# A nanobody against a bacterial peroxiredoxin

A methionine on one of the target's strands marks this site, with a second methionine and two acidic side chains on a nearby helix. The target is a bacterial thioredoxin-dependent peroxiredoxin, and the binder is a nanobody. Nothing here is measured: every structure and every effect is a computed prediction.

Target: MLKTGQKAPSFELPDATMEMVSLGRFKGKNKVVLFFYAHDSMPQCADEAINFSDREEDFLDQGAVLIGVSQDDVMCHADFCEANGLNAKLLSDVDGEVCKRYGVLHEKNSDGFKRTCVDRVTYIIDRQGVVRYAIPASLHGKEHIAEVLKLVKELN

Starting nanobody: QVQLQESGGGLVQAGGSLKLSCTASGLTSSIKAMGWFRQIARKKREFVASIRVRSGRTNYLDSVKGRFIISRDDAKNTLYLQMNSLKPEDTAVYYCAAYAIYTDGGRRIAYIYWGQGTQVTVSS

The predicted pose of the binder on its target:
Amino acid sequence: MLKTGQKAPSFELPDATMEMVSLGRFKGKNKVVLFFYAHDSMPQCADEAINFSDREEDFLDQGAVLIGVSQDDVMCHADFCEANGLNAKLLSDVDGEVCKRYGVLHEKNSDGFKRTCVDRVTYIIDRQGVVRYAIPASLHGKEHIAEVLKLVKELN
Amino acid sequence: QVQLQESGGGLVQAGGSLKLSCTASGLTSSIKAMGWFRQIARKKREFVASIRVRSGRTNYLDSVKGRFIISRDDAKNTLYLQMNSLKPEDTAVYYCAAYAIYTDGGRRIAYIYWGQGTQVTVSS
Repeated sequence: MLKTGQKAPSFELPDATMEMVSLGRFKGKNKVVLFFYAHDSMPQCADEAINFSDREEDFLDQGAVLIGVSQDDVMCHADFCEANGLNAKLLSDVDGEVCKRYGVLHEKNSDGFKRTCVDRVTYIIDRQGVVRYAIPASLHGKEHIAEVLKLVKELN
Repeated sequence: QVQLQESGGGLVQAGGSLKLSCTASGLTSSIKAMGWFRQIARKKREFVASIRVRSGRTNYLDSVKGRFIISRDDAKNTLYLQMNSLKPEDTAVYYCAAYAIYTDGGRRIAYIYWGQGTQVTVSS
């Protein structure tokens, strides 16, 4: 995980509509809630994305945008958003390079096979692009979202 | 690795129609989706329409839905955008894009290839 007080690594990744989204577009404008997760298809990850999306207006009222990142491709995110009626920005880090820079990409050994996994971590990035909080997600998504919103409210 | 060439832009009166084409060449088997984007003067490039190669499923920017039709000819690796009921606010450089996924050394790599753009001008 990244340490608080460091500059958030830059990124430029496509969303579900193939639009390229960069962190820099929010500098001087918004706080950024950047949540990393493994896959749209995993129930805990899906619930987290849906729960964030359900609270999107609460975050916007606090000057914060919600951005999700996983290794799912653009088509997977598009299907997921349509199936669940989501408007959240879900970015596709297929090769895992951004996940690696954010310290959430780890190798797991299962039955003698190595594969990568993305940890569920939420970063709160201030308007100057500085990481203010790094929050590992709990098992229960709604409690995680409420804690993230509380911390966002405490930042000005 | 993938090269895209747009054509079909030009000057048209409001209410008119144009059909854009985009021919893909190179490693076209890696292309999973194609789309059209546009850049209105002094603005960032915006999504217009996309189509998935295998399923044919389409998505549209709300403001062009019902006026623009995206389609693809698999045999020719050519993407089309039929633009009907054109408005002055549709004036832009239109870019073809291809979303490709391929494997390099056992890793999945995703990339978006862009054409050079074709100008569409809609006069009032």

Numbering is sequential along each chain and follows no antibody scheme. The target's strand methionine is M18, and its helix carries V74, M75, D79 and E82, with D73 and V94 in adjoining loops. The nanobody's CDR1 and CDR2 face the helix, CDR3 stretches from M18 to V94, and framework residues F37 and F47 meet the target's M18 and T17, respectively. Each variant is made from the reference, the best design so far, and compared with it.

## I to L at position 112

In the variant with I to L at position 112, the predicted interaction with the target is strengthened. This CDR3 side chain keeps the target's M18 and trades P14 for M20. Leucine branches farther from the backbone, which may fit the two methionines better. This variant becomes the reference.

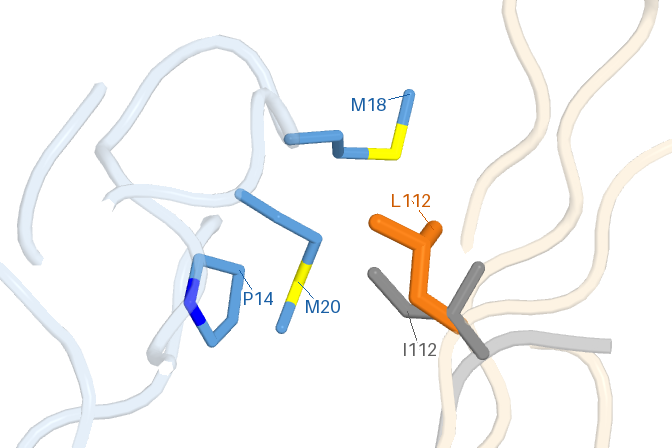
I to L at position 112 beside target P14, M18 and M20, with the old side chain gray, the new one orange and target residues blue. Dashes in these pictures mark polar contacts in a single prediction; the text goes by what most predictions agree on, which may be fewer bonds.

## I to L at position 101, L to V at position 112

With I to L at 101 and L to V at 112, the binder is predicted to bind far less tightly, and it cannot be placed reliably. In the reference, these CDR3 residues lie against the target's D73 and its M18 and M20, respectively. Either reshaping one or shortening the other could spoil the fit.

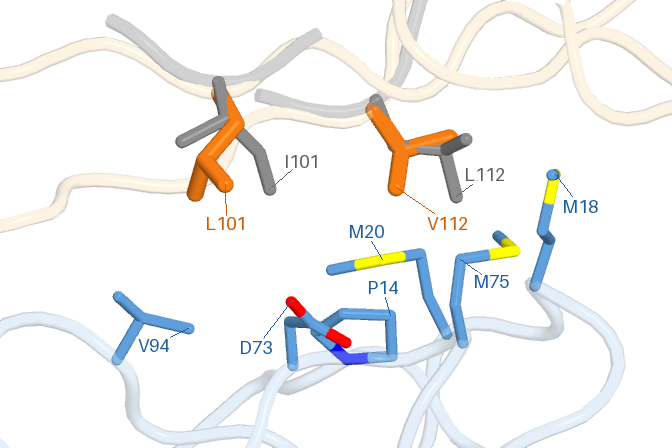
I to L at 101 and L to V at 112, near target M18, M20 and D73.

## Y to I at position 99

If Y to I were made at position 99, predicted binding would be severely compromised, with no dependable pose. This CDR3 tyrosine contacts the target's M18, D73 and V74 and hydrogen-bonds to the V74 backbone. Isoleucine is hydrophobic but probably cannot replace the ring's reach or the hydrogen bond.

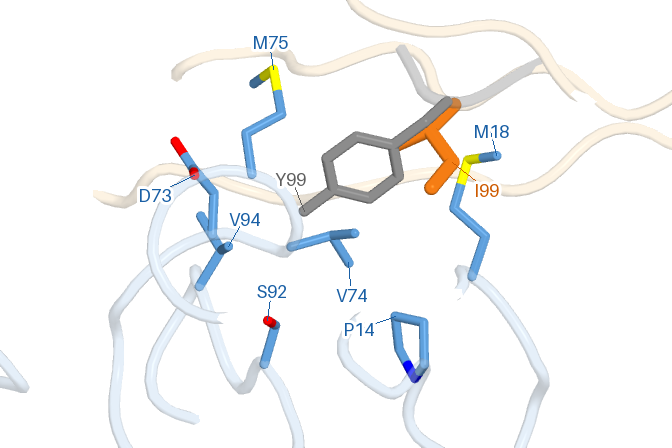
Y to I at 99, laid onto the earlier pose, with target M18, D73 and V74.

## R to E at position 108

In the variant with R to E at position 108, the modelled interaction is greatly weakened and the pose uncertain. The CDR3 arginine forms a salt bridge with the target's D73 and leans on V94. Glutamate would bring a negative charge toward that aspartate, so repulsion is a likely cause.

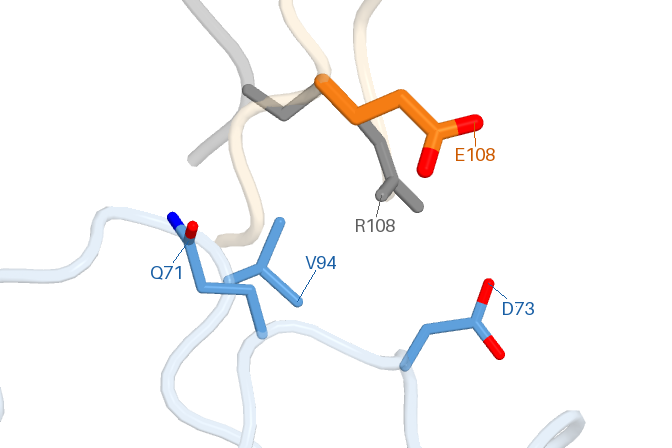
R to E at 108, near target D73 and V94.

## R to K at position 52

With R to K at position 52, the binder is expected to bind much less tightly, and no convincing complex emerges. This CDR2 arginine lies along the target's M75, hydrogen-bonds to its backbone and pairs with D79. Lysine keeps the charge, which suggests that arginine's length and broad guanidinium group matter too.

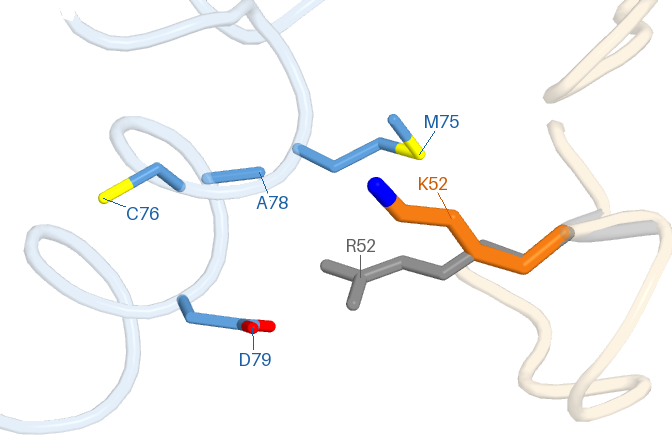
R to K at 52, laid onto the earlier pose, with target M75 and D79.

## A to M at position 33

If A to M were made at position 33, predicted binding would be improved. The CDR1 alanine only grazes the target's M18 and M75, whereas methionine settles against both, apparently filling spare room. The binder's Y99 also gains contact with M75, although R52 loses its backbone hydrogen bond. The change is carried forward.

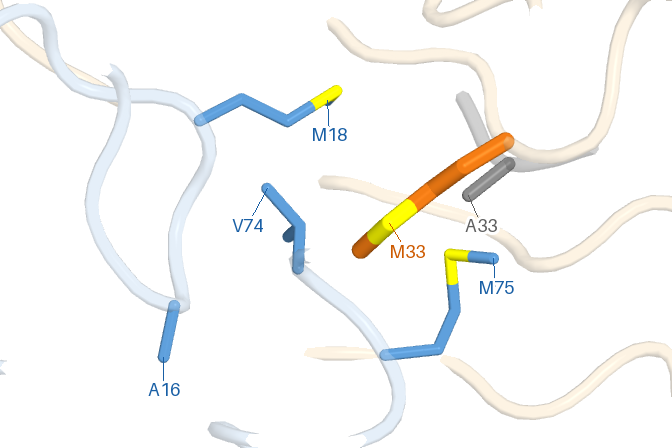
A to M at 33, with target M18 and M75.

## M to Y at position 33, R to N at position 52

In the variant with M to Y at 33 and R to N at 52, the computed interaction is much weaker and the binder sits differently. Tyrosine meets the target's V74 and M75 but leaves M18. Asparagine makes no lasting contact, giving up M75 and the D79 salt bridge. Either change could be responsible.

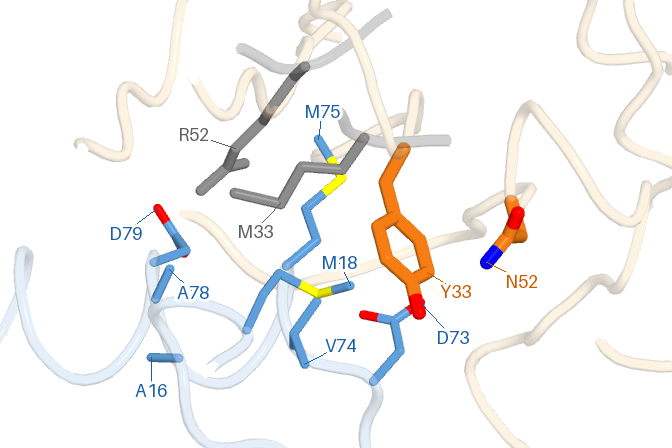
M to Y at 33 and R to N at 52, near target M18, V74, M75 and D79.

## I to L at position 109

With I to L at position 109, the binder is predicted to bind about as tightly. Both side chains merely brush the target's V94 and D95, so this CDR3 position seems peripheral. The reference keeps isoleucine.

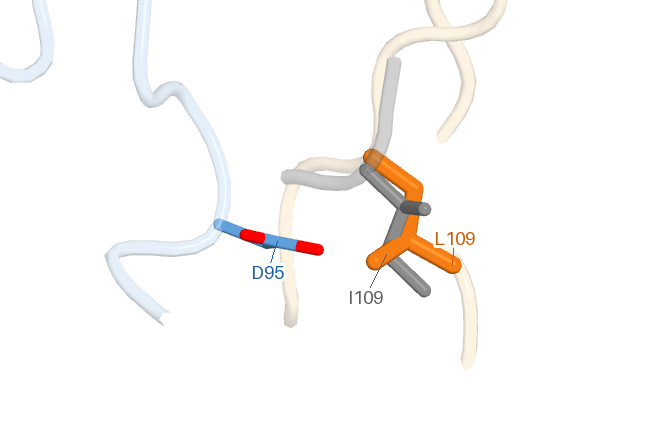
I to L at 109, beside target D95.

## M to I at position 33

If M to I were made at position 33, modelled binding would suffer badly, leaving no trustworthy pose. The space between the target's M18 and M75 accepts alanine and favors flexible, unbranched methionine. Isoleucine's branch near the backbone may crowd it.

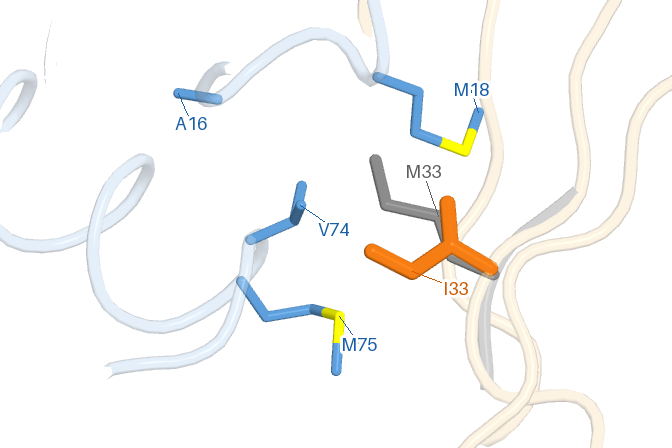
M to I at 33, laid onto the earlier pose, with target M18 and M75.

## R to K at position 57, Y to M at position 99

In the variant with R to K at 57 and Y to M at 99, the predicted interaction is sharply weakened and the binder has no settled position. R57, in CDR2, pairs with the target's D79 and E82, as lysine might too. Methionine lacks tyrosine's ring and hydroxyl, making it the likelier culprit, though this pair cannot establish that.

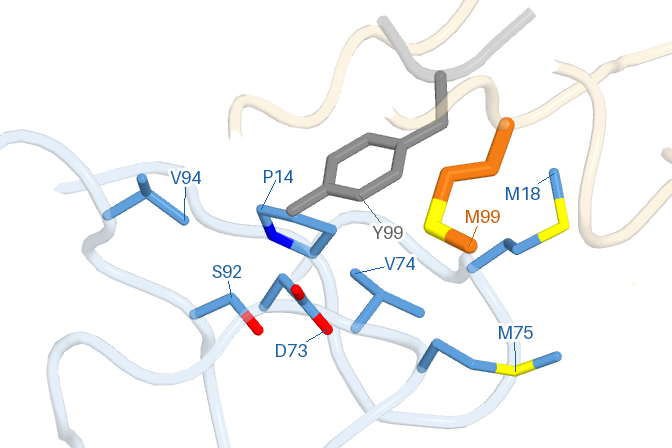
Y to M at 99, with target M18, D73, V74 and M75.

## S to A at position 50, Y to D at position 99

With S to A at 50 and Y to D at 99, the binder is computed to bind far less tightly and finds no reliable pose. The CDR2 serine hardly reaches the target's M18. Aspartate would put a short, charged group among hydrophobic residues and near the target's D73. That could explain the loss, but the alanine's own effect is unknown.

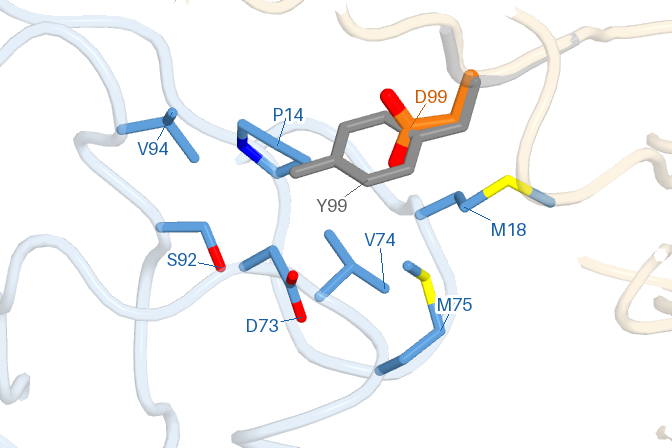
Y to D at 99, laid onto the earlier pose, with target M18, D73 and V74.

## Y to N at position 99

If Y to N were made at position 99, expected binding would drop steeply, with the pose left in doubt. Asparagine can donate a hydrogen bond, but is probably too short to reach the target's V74 backbone or cover M18 and M75.

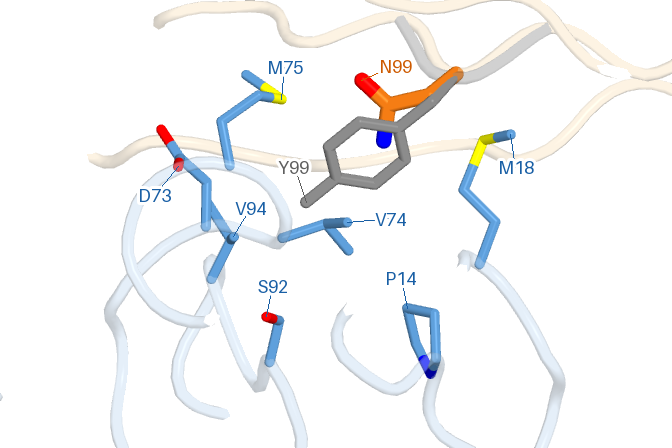
Y to N at 99, laid onto the earlier pose, with target M18, V74 and M75.

## R to L at position 52

In the variant with R to L at position 52, the modelled interaction is greatly weakened. Leucine still touches the target's M75 but cannot pair with D79. The binder shifts, and its R57 loses D79 as well. New contacts, including a salt bridge from framework K44 to the target's E12, evidently do not compensate.

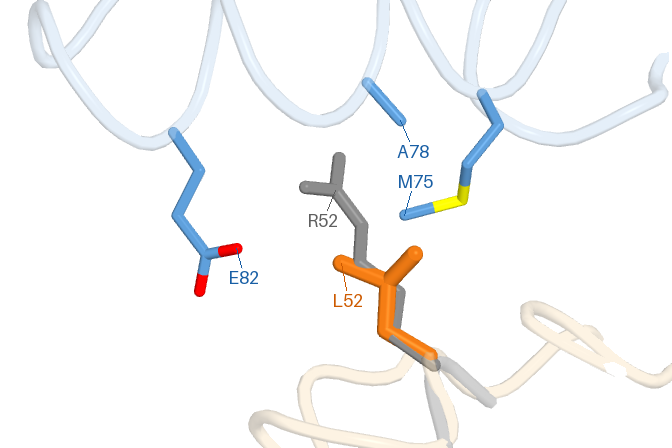
R to L at 52, with the old binder laid onto the new pose, near target M75, A78 and E82.

## Y to T at position 99

With Y to T at position 99, the binder is predicted to bind much less tightly and cannot be positioned with confidence. Threonine keeps a hydroxyl but holds it close to the backbone, presumably leaving the space among the target's M18, V74 and M75 unfilled.

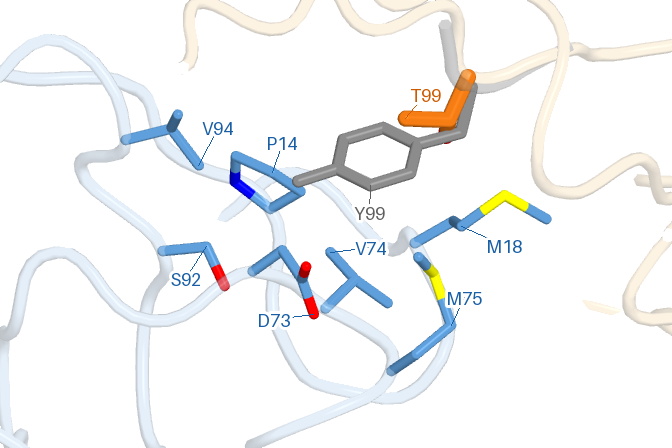
Y to T at 99, laid onto the earlier pose, with target M18, V74 and M75.

## L to S at position 112

If L to S were made at position 112, predicted binding would be heavily compromised. Leucine rests on the target's M20 in the current reference. Serine touches both M18 and M20 and hydrogen-bonds to the M18 backbone, so its own contacts do not explain the loss. The pose shifts, however, taking the binder's Y99 off M75 and F47 off T17. Hydrophobic bulk here may help seat the binder.

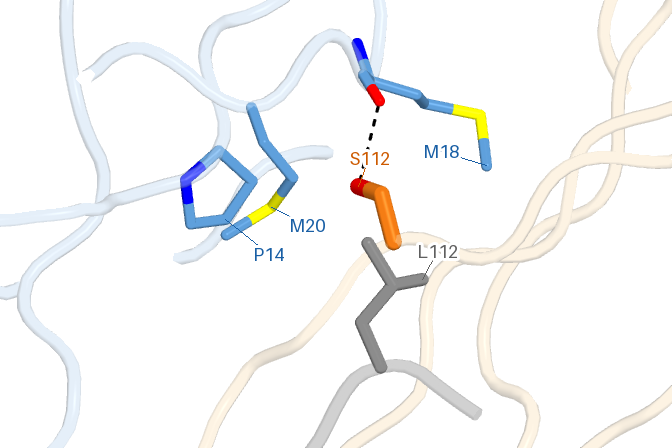
L to S at 112, with target P14, M18 and M20.

## R to K at positions 57 and 108

In the variant with R to K at both 57 and 108, the computed interaction is strengthened. K57 keeps the salt bridges to the target's D79 and E82, while K108 stays against V94 but no longer pairs with D73. The contacts do not account for the gain, and neither change can be credited alone. Both enter the reference.

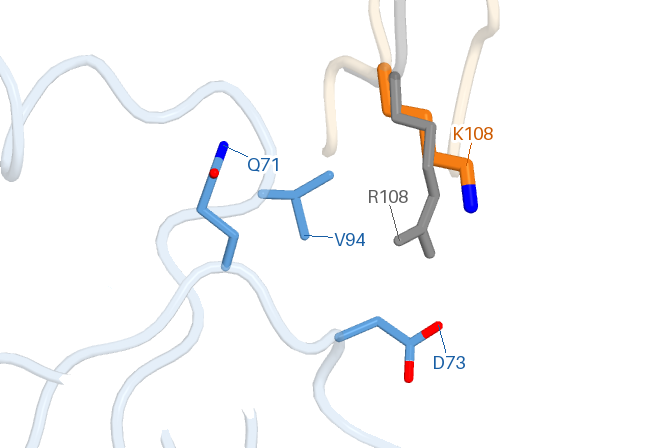
R to K at 108, near target D73 and V94.

## R to E at position 52, Y to H at position 99

With R to E at 52 and Y to H at 99, the binder is expected to bind far less tightly, and no credible pose remains. In this reference, R52 again hydrogen-bonds to the target's M75 backbone and still pairs with D79, which glutamate would tend to repel. Histidine offers a smaller, more polar ring to M18 and V74. The two effects cannot be separated.

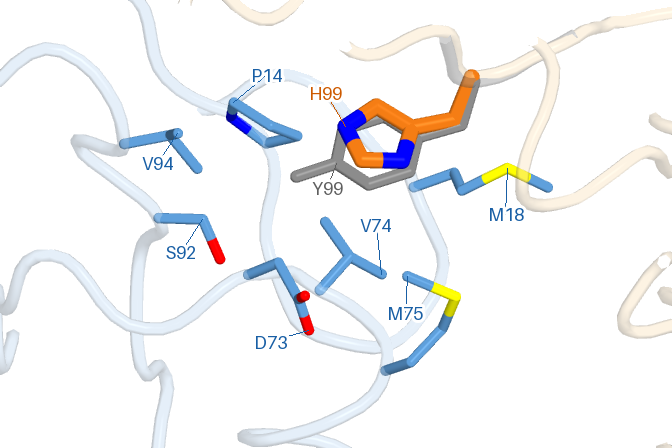
Y to H at 99, laid onto the earlier pose, with target M18, V74 and M75.

## R to A at position 52

If R to A were made at position 52, modelled binding would be severely compromised, again without a dependable pose. Alanine has neither the length to lie along the target's M75 nor a group to engage its backbone or D79.

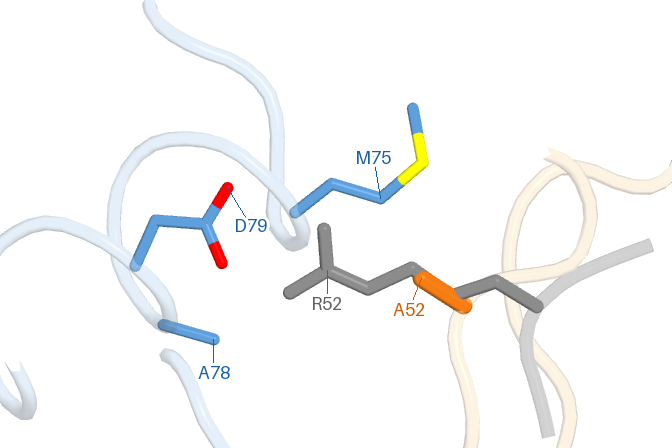
R to A at 52, near target M75, A78 and D79.

## What this target wants

The best design combines A to M at 33, R to K at 57 and 108, and I to L at 112. It is predicted to bind far better than the starting nanobody, with a confidently modelled interface.

Best design: QVQLQESGGGLVQAGGSLKLSCTASGLTSSIKMMGWFRQIARKKREFVASIRVRSGKTNYLDSVKGRFIISRDDAKNTLYLQMNSLKPEDTAVYYCAAYAIYTDGGRKIAYLYWGQGTQVTVSS

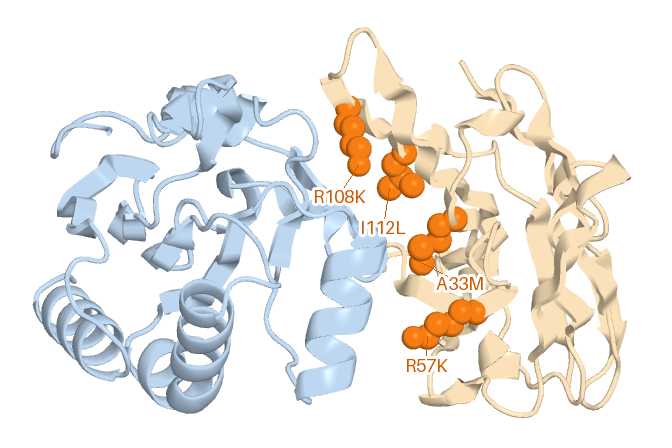
The whole complex, with the target pale blue, the binder pale orange and side chains that differ from the start as orange spheres.

The predictions favor hydrophobic cover for the target's methionines: flexible methionine at binder position 33 against M18 and M75, and leucine at 112 against M18 and M20. Tyrosine at 99 appears central, spanning M18, D73, V74 and M75 while hydrogen-bonding to the V74 backbone.

On the acidic side, they favor arginine specifically at 52, where it engages both M75 and D79. Lysine serves at 57, facing D79 and E82, and at 108, where the D73 salt bridge seems dispensable. Position 109 accepts isoleucine or leucine.

They argue against replacing the binder's Y99 or R52, even with lysine for the latter, and against isoleucine at 33, serine at 112 and a negative charge at 108 facing the target's D73.